The target is a bacterial AFP-like domain-containing protein.

Target sequence: MTEIQSALDILLSDKLSRSNIWILHCNSEYPTPLEDVNLRAMLSIKEMLNIRVGYSDHTLGIDVSVAAVAMGASIIEKHFTLDKTFDGPDHSASLSVNELELLVKKIREMEIILGSSEKHITKSEEGNKIAARKSIVAKKNIKKGDILTEDLLTVKRPLDGVCASNWDNYIGIKASRNYKKNELIDKL

Starting minibinder sequence: MDLLFARIIIRDDEPGPRIVPASAPLPSSSSSSSMVRYRYRGRTITRYKIGDLVIFVEEDDDD

Predicted starting complex, target first:
């Protein structure tokens, strides 16, 4: 950590800004065993130095890179080859073109999944809100002219009539007609 | 065929990966830290490898 901080201080004193720099967690071993990955070290660098971080991925496959993105990596570095059978041990451990395409796809999907951190109603929650909604119905038989009170009204699924969210608007008014138990209350 | 790096920047305006050779030669000194400098679309990128860290420095041509 002290060595990393010293390197960053030197770079910043050389007229560079933080927006010019990424620091990537990496493992020297190629391929890297999963037990040596330690993606939390990337978070430690980010937290201590307040700098953009990434992961330079020497593991087999794409899973660790996708996990790093989910944990806050802003850059991924990965070896790839046009043919895994080319001479040299590094080609067989590198991504193929097809695997690289899949990695990029997974990362771009992960960006969508991660969102903006702002809490708001999603499109799927809007659908669930509609499906969970209840109608105002007669709790018991109601005669025309009766004052609609909490004793005479209740709510039931599905939303076929006046939405239960309008409850306060219907309490205290006179029934415009007779209602049987469980009948939908007419919209005003 | 040589090995390549793919670099994928999160929330970048460019959806595809940046592709560079994995071993660009920097001749001369046997003395030290691994450093590779190269050009990418009007930018100068310097990659330092220091133990279990990689540091990227990206500088625009237009200063």
């Amino acid at each position: 950590m002290t060595e990393i901080q010293s390197a960053l201080d030197i770079l910043l004193s050389d007229k560079l800004s933080r927006s010019n720099i990424w620091i990537l967690h990496c493992n020297s071993e190629y391929p890297t065993p999963l037990e040596d990955v330690n993606l939390r070290a990337m978070l430690s660098i980010k937290e201590m130095l307040n700098i953009r971080v990434g992961y330079s991925d020497h593991t087999l496959g794409i899973d660790v890179s996708v996990a790093a993105v989910a944990m806050g990596a802003s850059i991924i570095e990965k070896h790839f080859t046009l043919d895994k059978t080319f001479d040299g041990p590094d080609h067989s451990a590198s991504l193929s073109v097809n695997e690289l395409e899949l990695l990029v796809k997974k990362i771009r999907e992960m960006e969508i999944i991660l969102g903006s951190s702002e809490k708001h109603i999603t499109k799927s929650e809007e659908g669930n809100k509609i499906a969970a909604r209840k109608s105002i119905v007669a709790k018991k038989n109601i005669k025309k002219g009766d004052i609609l009170t909490e004793d005479l009204l209740t709510v039931k699924r599905p939303l076929d009539g006046v939405c239960a969210s309008n409850w306060d608007n219907y309490i205290g008014i006179k029934a415009s007609r007779n209602y049987k138990k469980n009948e939908l209350i007419d919209k005003l | 065929m040589d090995l390549l790096f793919a670099r994928i920047i999160i929330r970048d305006d460019e959806p595809g990966p940046r592709i560079v050779p994995a071993s660009a030669p920097l001749p001369s000194s046997s003395s030290s830290s691994s450093m590779v400098r190269y050009r990418y679309r009007g930018r100068t990128i310097t990659r330092y490898k220091i133990g279990d860290l990689v540091i990227f420095v990206e500088e625009d041509d237009d200063d």

All structures and binding outcomes described here come from computation, not measurement.

## Position 3

Problem: Binder Leu3, in a loop, rests against the target's His79, Asp90 and His91. What happens with isoleucine in place of Leu3?

Solution: The swap is predicted to be tolerated. Isoleucine meets the same three residues, probably because its size and hydrophobicity are so similar. The starting design remains the reference, the best design so far.

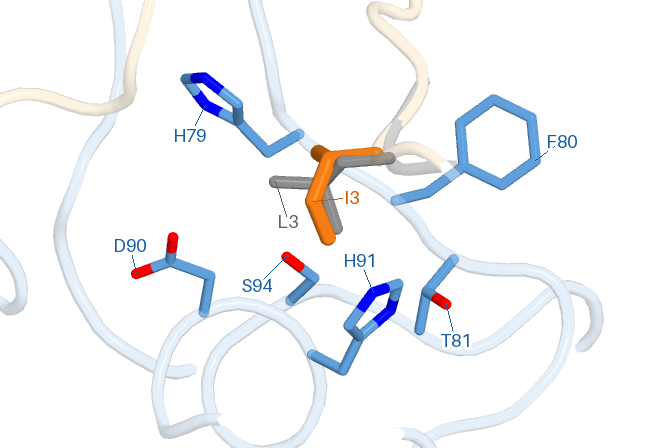
Isoleucine in place of Leu3 near target His79, Asp90 and His91, with the old side chain gray, the new one orange and target residues blue. Each close-up shows one of several predicted models, with close polar atoms joined by dashes; the description keeps to bonds found in a majority of the models.

## Position 58

Problem: Binder Glu58, on a strand, hydrogen-bonds through its backbone to target Asn20 and lies against Trp22. How does leucine in place of Glu58 fare?

Solution: The predicted effect is negative, and the swap is dropped. Leucine keeps those contacts, so they do not explain the result. Farther away, binder Arg11 loses a hydrogen bond to target Gly115, and binder Ile19 leaves target Phe80.

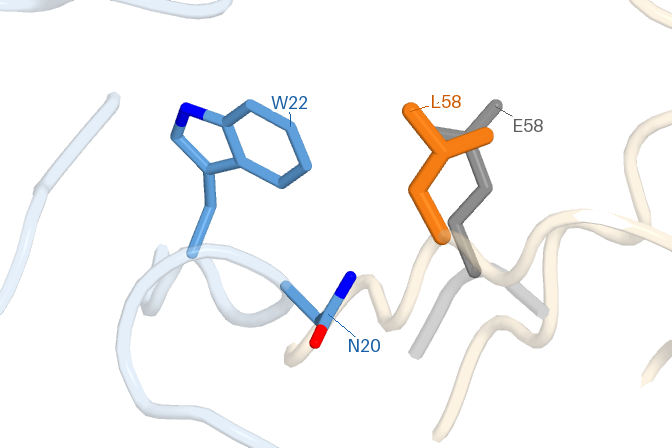
Leucine in place of Glu58, with target Asn20 and Trp22.

## Position 56

Problem: Binder Phe56 pairs its strand backbone with target Trp22 and contacts Trp22, Leu24, Ile75 and Glu77. What does tyrosine in place of Phe56 do?

Solution: It is predicted to boost binding, and this variant becomes the reference. Tyrosine keeps the ring's contacts and adds a hydrogen bond to target Glu77. Its hydroxyl likely suits a site where an acid borders hydrophobic residues.

The binder's first strand also pairs two residues farther along the target. Binder Leu4 now bonds with target Leu82 instead of Phe80, while binder Phe5 takes over Leu3's site.

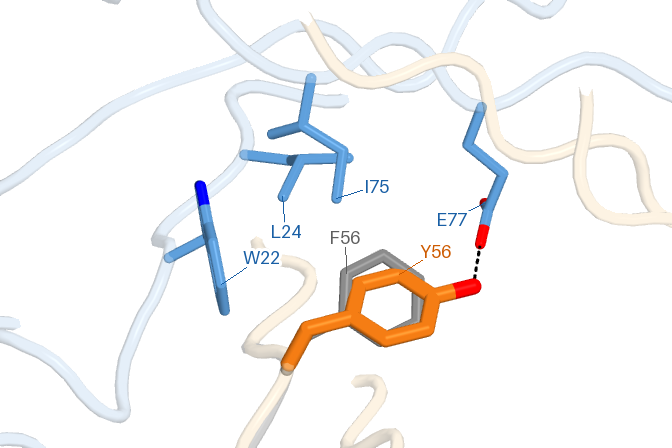
Tyrosine in place of Phe56, with target Trp22, Leu24, Ile75 and Glu77.

## Position 4

Problem: Binder Leu4, in a loop, makes backbone hydrogen bonds to target Thr81 and Leu82 and touches Leu82 and Phe86. What follows from phenylalanine in place of Leu4?

Solution: Predicted binding is about unchanged, so the reference stays. The pose shifts back toward the starting strand pairing, with phenylalanine bonding to the backbone of target Phe80 and leaning on Phe80 and Leu82. The new contacts may offset those lost.

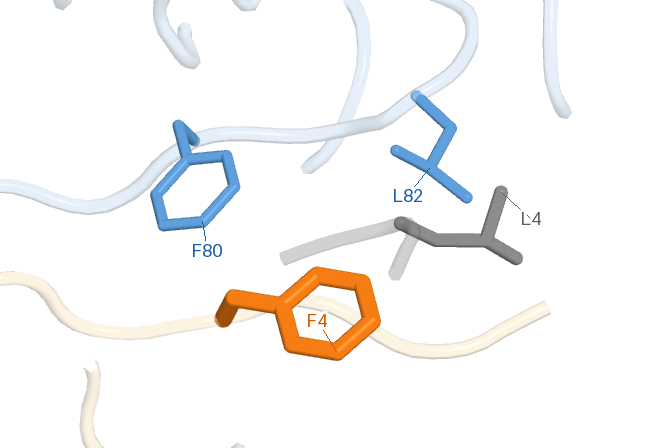
Phenylalanine in place of Leu4, with target Phe80 and Leu82 and the old binder overlaid on the new pose.

## Positions 4 and 55

Problem: Binder Leu4 sits by target Leu82 and Phe86, and binder Ile55, on a strand, touches target Leu11. What about tyrosine in place of Leu4, with leucine in place of Ile55?

Solution: The pair is predicted to be damaging and is not kept. The pose shifts, with tyrosine contacting target Phe80 and Leu82 as phenylalanine did. Leu55 trades target Leu11 for Ile4 and Ile23. Tyrosine's hydroxyl may be poorly accommodated, but neither swap is isolated.

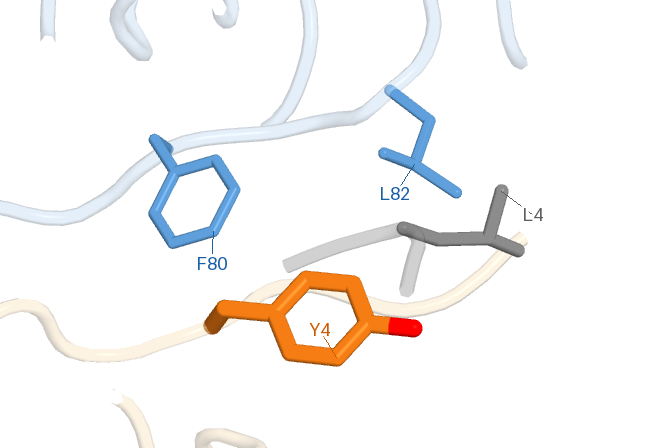
Tyrosine in place of Leu4, with target Phe80 and Leu82 and the old binder overlaid on the new pose.

## Positions 6 and 55

Problem: Binder Ala6, on the first strand, pairs with the backbone of target Phe80, while binder Ile55 meets target Leu11. How does asparagine in place of Ala6 fare alongside leucine in place of Ile55?

Solution: The combination is predicted to be tolerated, leaving the reference as it is. Asn6 preserves the backbone bond, and Leu55 reaches target Ile4, Leu11, Ile21 and Ile23. That broader hydrophobic contact may be offset by binder Leu4 losing its bond to target Leu82 and its contact with Phe86.

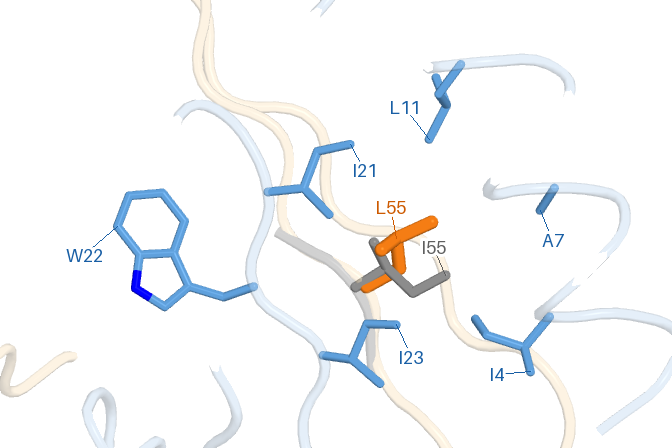
Leucine in place of Ile55, with target Ile4, Ala7, Leu11, Ile21, Trp22 and Ile23.

## Position 58 again

Problem: Binder Glu58 lies beside target Asn20 and Trp22. What is the effect of phenylalanine in place of Glu58?

Solution: It is predicted to diminish binding greatly and is discarded. The ring keeps the old contacts and adds target Ile75, but the pose shifts and binder Leu4 slips back to target Phe80. Taken with the leucine result, this suggests that hydrophobic side chains suit the position less well than glutamate, despite the neighboring tryptophan.

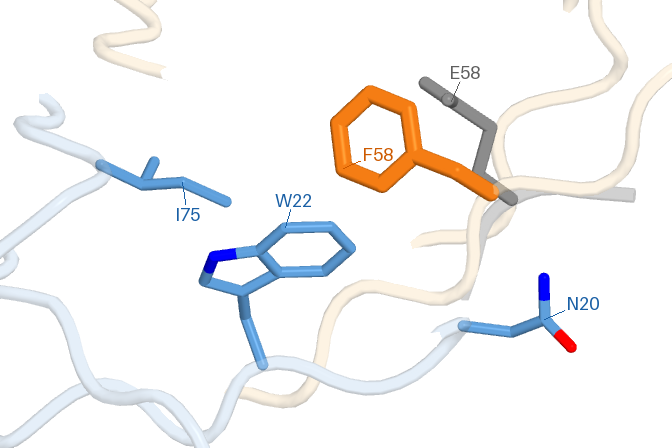
Phenylalanine in place of Glu58, with target Asn20, Trp22 and Ile75.

## Positions 11 and 12

Problem: Binder Arg11 ends the first strand, touching target Trp22 and Ile75 and bonding through its backbone to Arg108. Binder Asp12, in the following loop, pairs with target Ser74. What comes of methionine in place of Arg11 and serine in place of Asp12?

Solution: The predicted effect is neutral, and the reference holds. All these contacts survive, probably because they rely on backbone atoms and packing more than on charge.

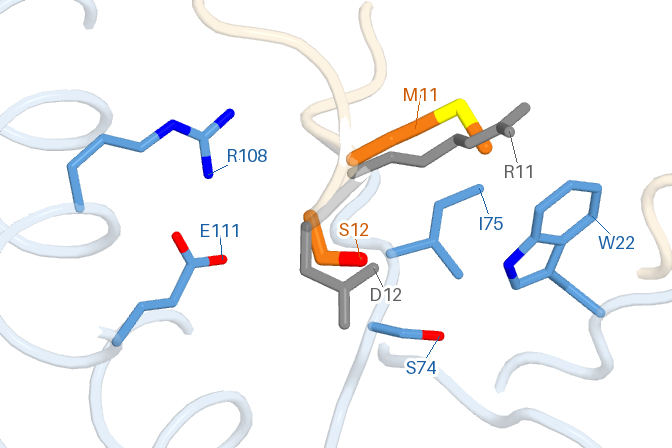
Methionine in place of Arg11 and serine in place of Asp12, with target Trp22, Ser74, Ile75, Arg108 and Glu111.

## Position 5

Problem: Binder Phe5, on the first strand, nestles against target His79, Asp90 and His91. How does glutamate in place of Phe5 fare?

Solution: The swap is predicted to be severely damaging and is set aside. In a shifted pose, glutamate retains only target His79 and approaches Glu77, another negative charge. Both repulsion and the loss of the ring's packing could contribute.

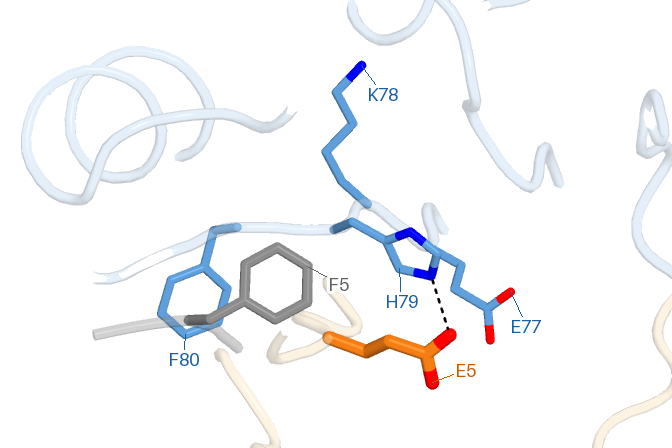
Glutamate in place of Phe5, with target Glu77, Lys78, His79 and Phe80 and the old binder overlaid on the new pose.

## Positions 7 and 49

Problem: Binder Arg7 forms a salt bridge with target Glu77, while binder Lys49, on another strand, only grazes target Cys26 and Ser28. What happens with aspartate in place of Arg7 and arginine in place of Lys49?

Solution: Together they are predicted to diminish binding, so neither is kept. Asp7 touches target Ile75 and the salt bridge disappears, while Arg49 remains peripheral. Reversing the charge near target Glu77 is the likelier cause, though it is not tested alone.

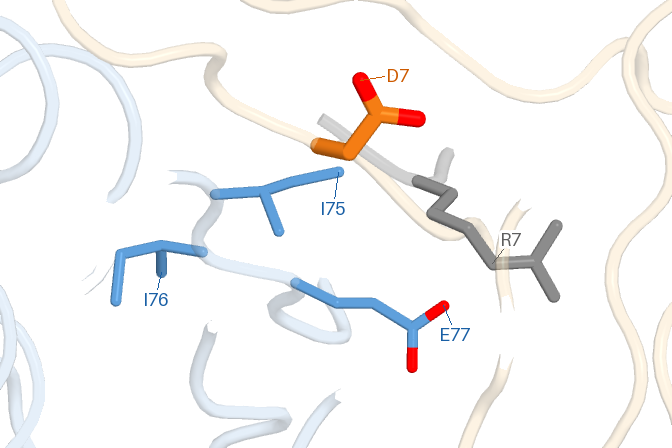
Aspartate in place of Arg7, with target Ile75, Ile76 and Glu77 and the old binder overlaid on the new pose.

## Position 5 again

Problem: The ring of binder Phe5 contacts target His79, Asp90 and His91. What does lysine in place of Phe5 do?

Solution: The predicted effect is strongly negative, and the reference stands. The pose shifts, leaving lysine against target Glu77 and His79, away from Asp90 and His91. Since both charges fare badly, the common cause is probably the missing hydrophobic ring.

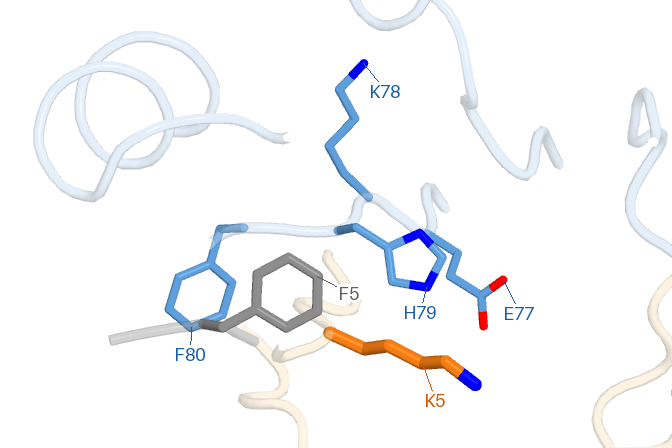
Lysine in place of Phe5, with target Glu77, Lys78, His79 and Phe80 and the old binder overlaid on the new pose.

## Position 17

Problem: Binder Pro17, in a loop, rests on target Val104. What results from arginine in place of Pro17?

Solution: This variant is predicted to be damaging and is dropped. Arginine finds no lasting partner on the target, and the pose shifts. Proline likely offers both a compact nonpolar contact and a stiffer loop.

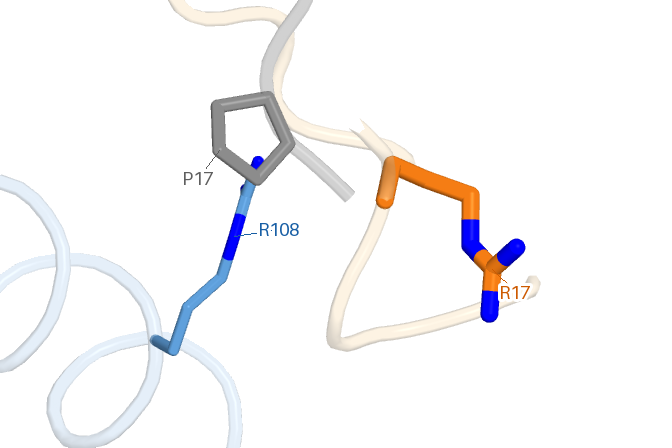
Arginine in place of Pro17, with target Arg108 and the old binder overlaid on the new pose.

## Positions 55 and 58

Problem: On one binder strand, Ile55 touches target Leu11 and Glu58 meets target Asn20 and Trp22. How does asparagine in place of Ile55 fare with serine in place of Glu58?

Solution: The predicted effect is severely negative, and both swaps are discarded. The binder cannot be placed reliably, so its new contacts are unknown. A polar amide may be ill suited to the hydrophobic patch around target Leu11, but losing the glutamate could also matter.

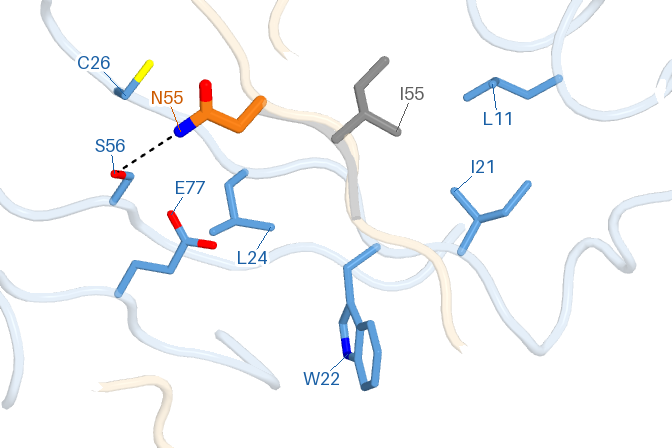
Asparagine in place of Ile55, with target Leu11, Ile21, Trp22, Leu24, Cys26, Ser56 and Glu77.

## Positions 4 and 53

Problem: Binder Leu4 adjoins target Thr81, Leu82 and Phe86, while binder Leu53, on a strand, contacts target Ile4 and Ile23. What about asparagine in place of Leu4, with phenylalanine in place of Leu53?

Solution: The pair is predicted to be advantageous and joins Tyr56 in the new reference. Asn4 keeps the backbone bond to target Leu82 and the contact with Phe86. Phe53 lies against target Met1, Ile4 and Ile45, and binder Ile55 also reaches target Ile4. The larger ring may cover this hydrophobic surface better, though neither swap can be credited alone.

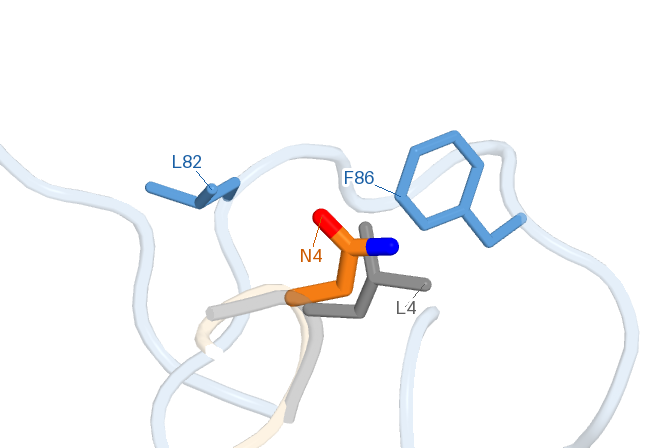
Asparagine in place of Leu4, with target Leu82 and Phe86 and the old binder overlaid on the new pose.

## Positions 12 and 47

Problem: Binder Asp12 hydrogen-bonds to target Ser74 through both backbone and side chain. Binder Arg47, on a strand, forms a salt bridge with target Glu77. What follows from serine in place of Asp12 and leucine in place of Arg47?

Solution: The variant is predicted to diminish binding sharply and is not kept. Ser12 retains the backbone bond but loses the other, and Leu47 hardly reaches target Glu77. Because Ser12 appeared in an earlier tolerated pair, the lost salt bridge is the likelier cause, though it is not isolated.

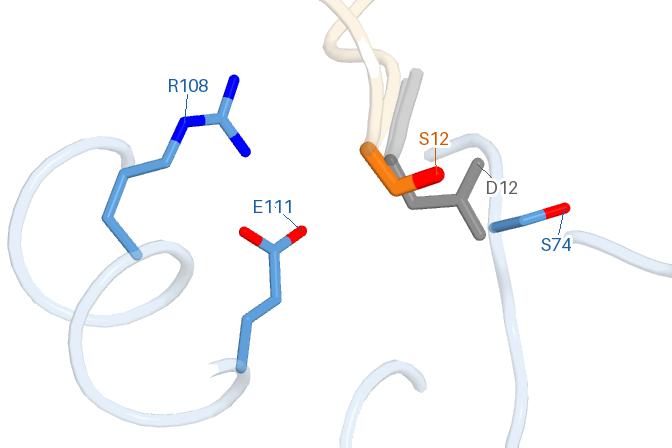
Serine in place of Asp12, with target Ser74, Arg108 and Glu111.

## What the predictions favor

The best design carries asparagine in place of Leu4, phenylalanine in place of Leu53 and tyrosine in place of Phe56. It is predicted to bind far better than the start, with a confidently modelled interface.

Final sequence: MDLNFARIIIRDDEPGPRIVPASAPLPSSSSSSSMVRYRYRGRTITRYKIGDFVIYVEEDDDD

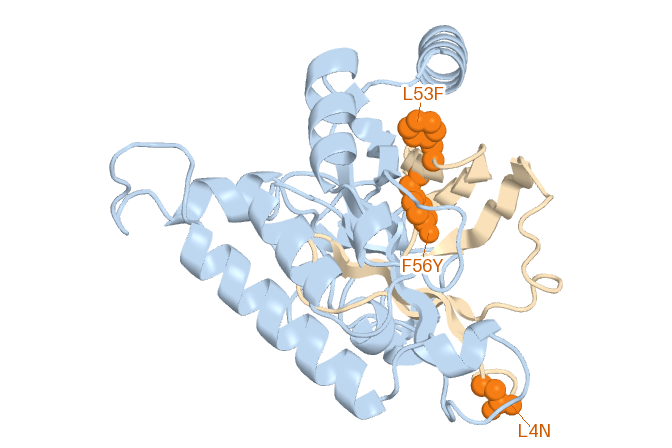
The final complex, with the target pale blue, the binder pale orange and side chains that differ from the start as orange spheres.

The predictions favor a binder that pairs backbones with two stretches of the target: binder residues 4 to 12 along target Leu82 to Ser74, and binder residues 52 to 58 along target Cys26 to Asn20.

Target Glu77 appears central, favoring tyrosine at binder position 56 and arginines at 7 and 47. Hydrophobic packing is favored from binder Phe5 against target His79 and His91, from binder Phe53 and Ile55 around target Ile4 and Leu11, and from binder Pro17 against target Val104. Binder positions 4, 6 and 11 seem more permissive.

In the binder, the predictions argue against a charge at position 5, arginine at 17 and hydrophobic replacements for Glu58. On the less certain evidence of paired swaps, they also disfavor a polar residue at 55 and the loss of either salt bridge to target Glu77.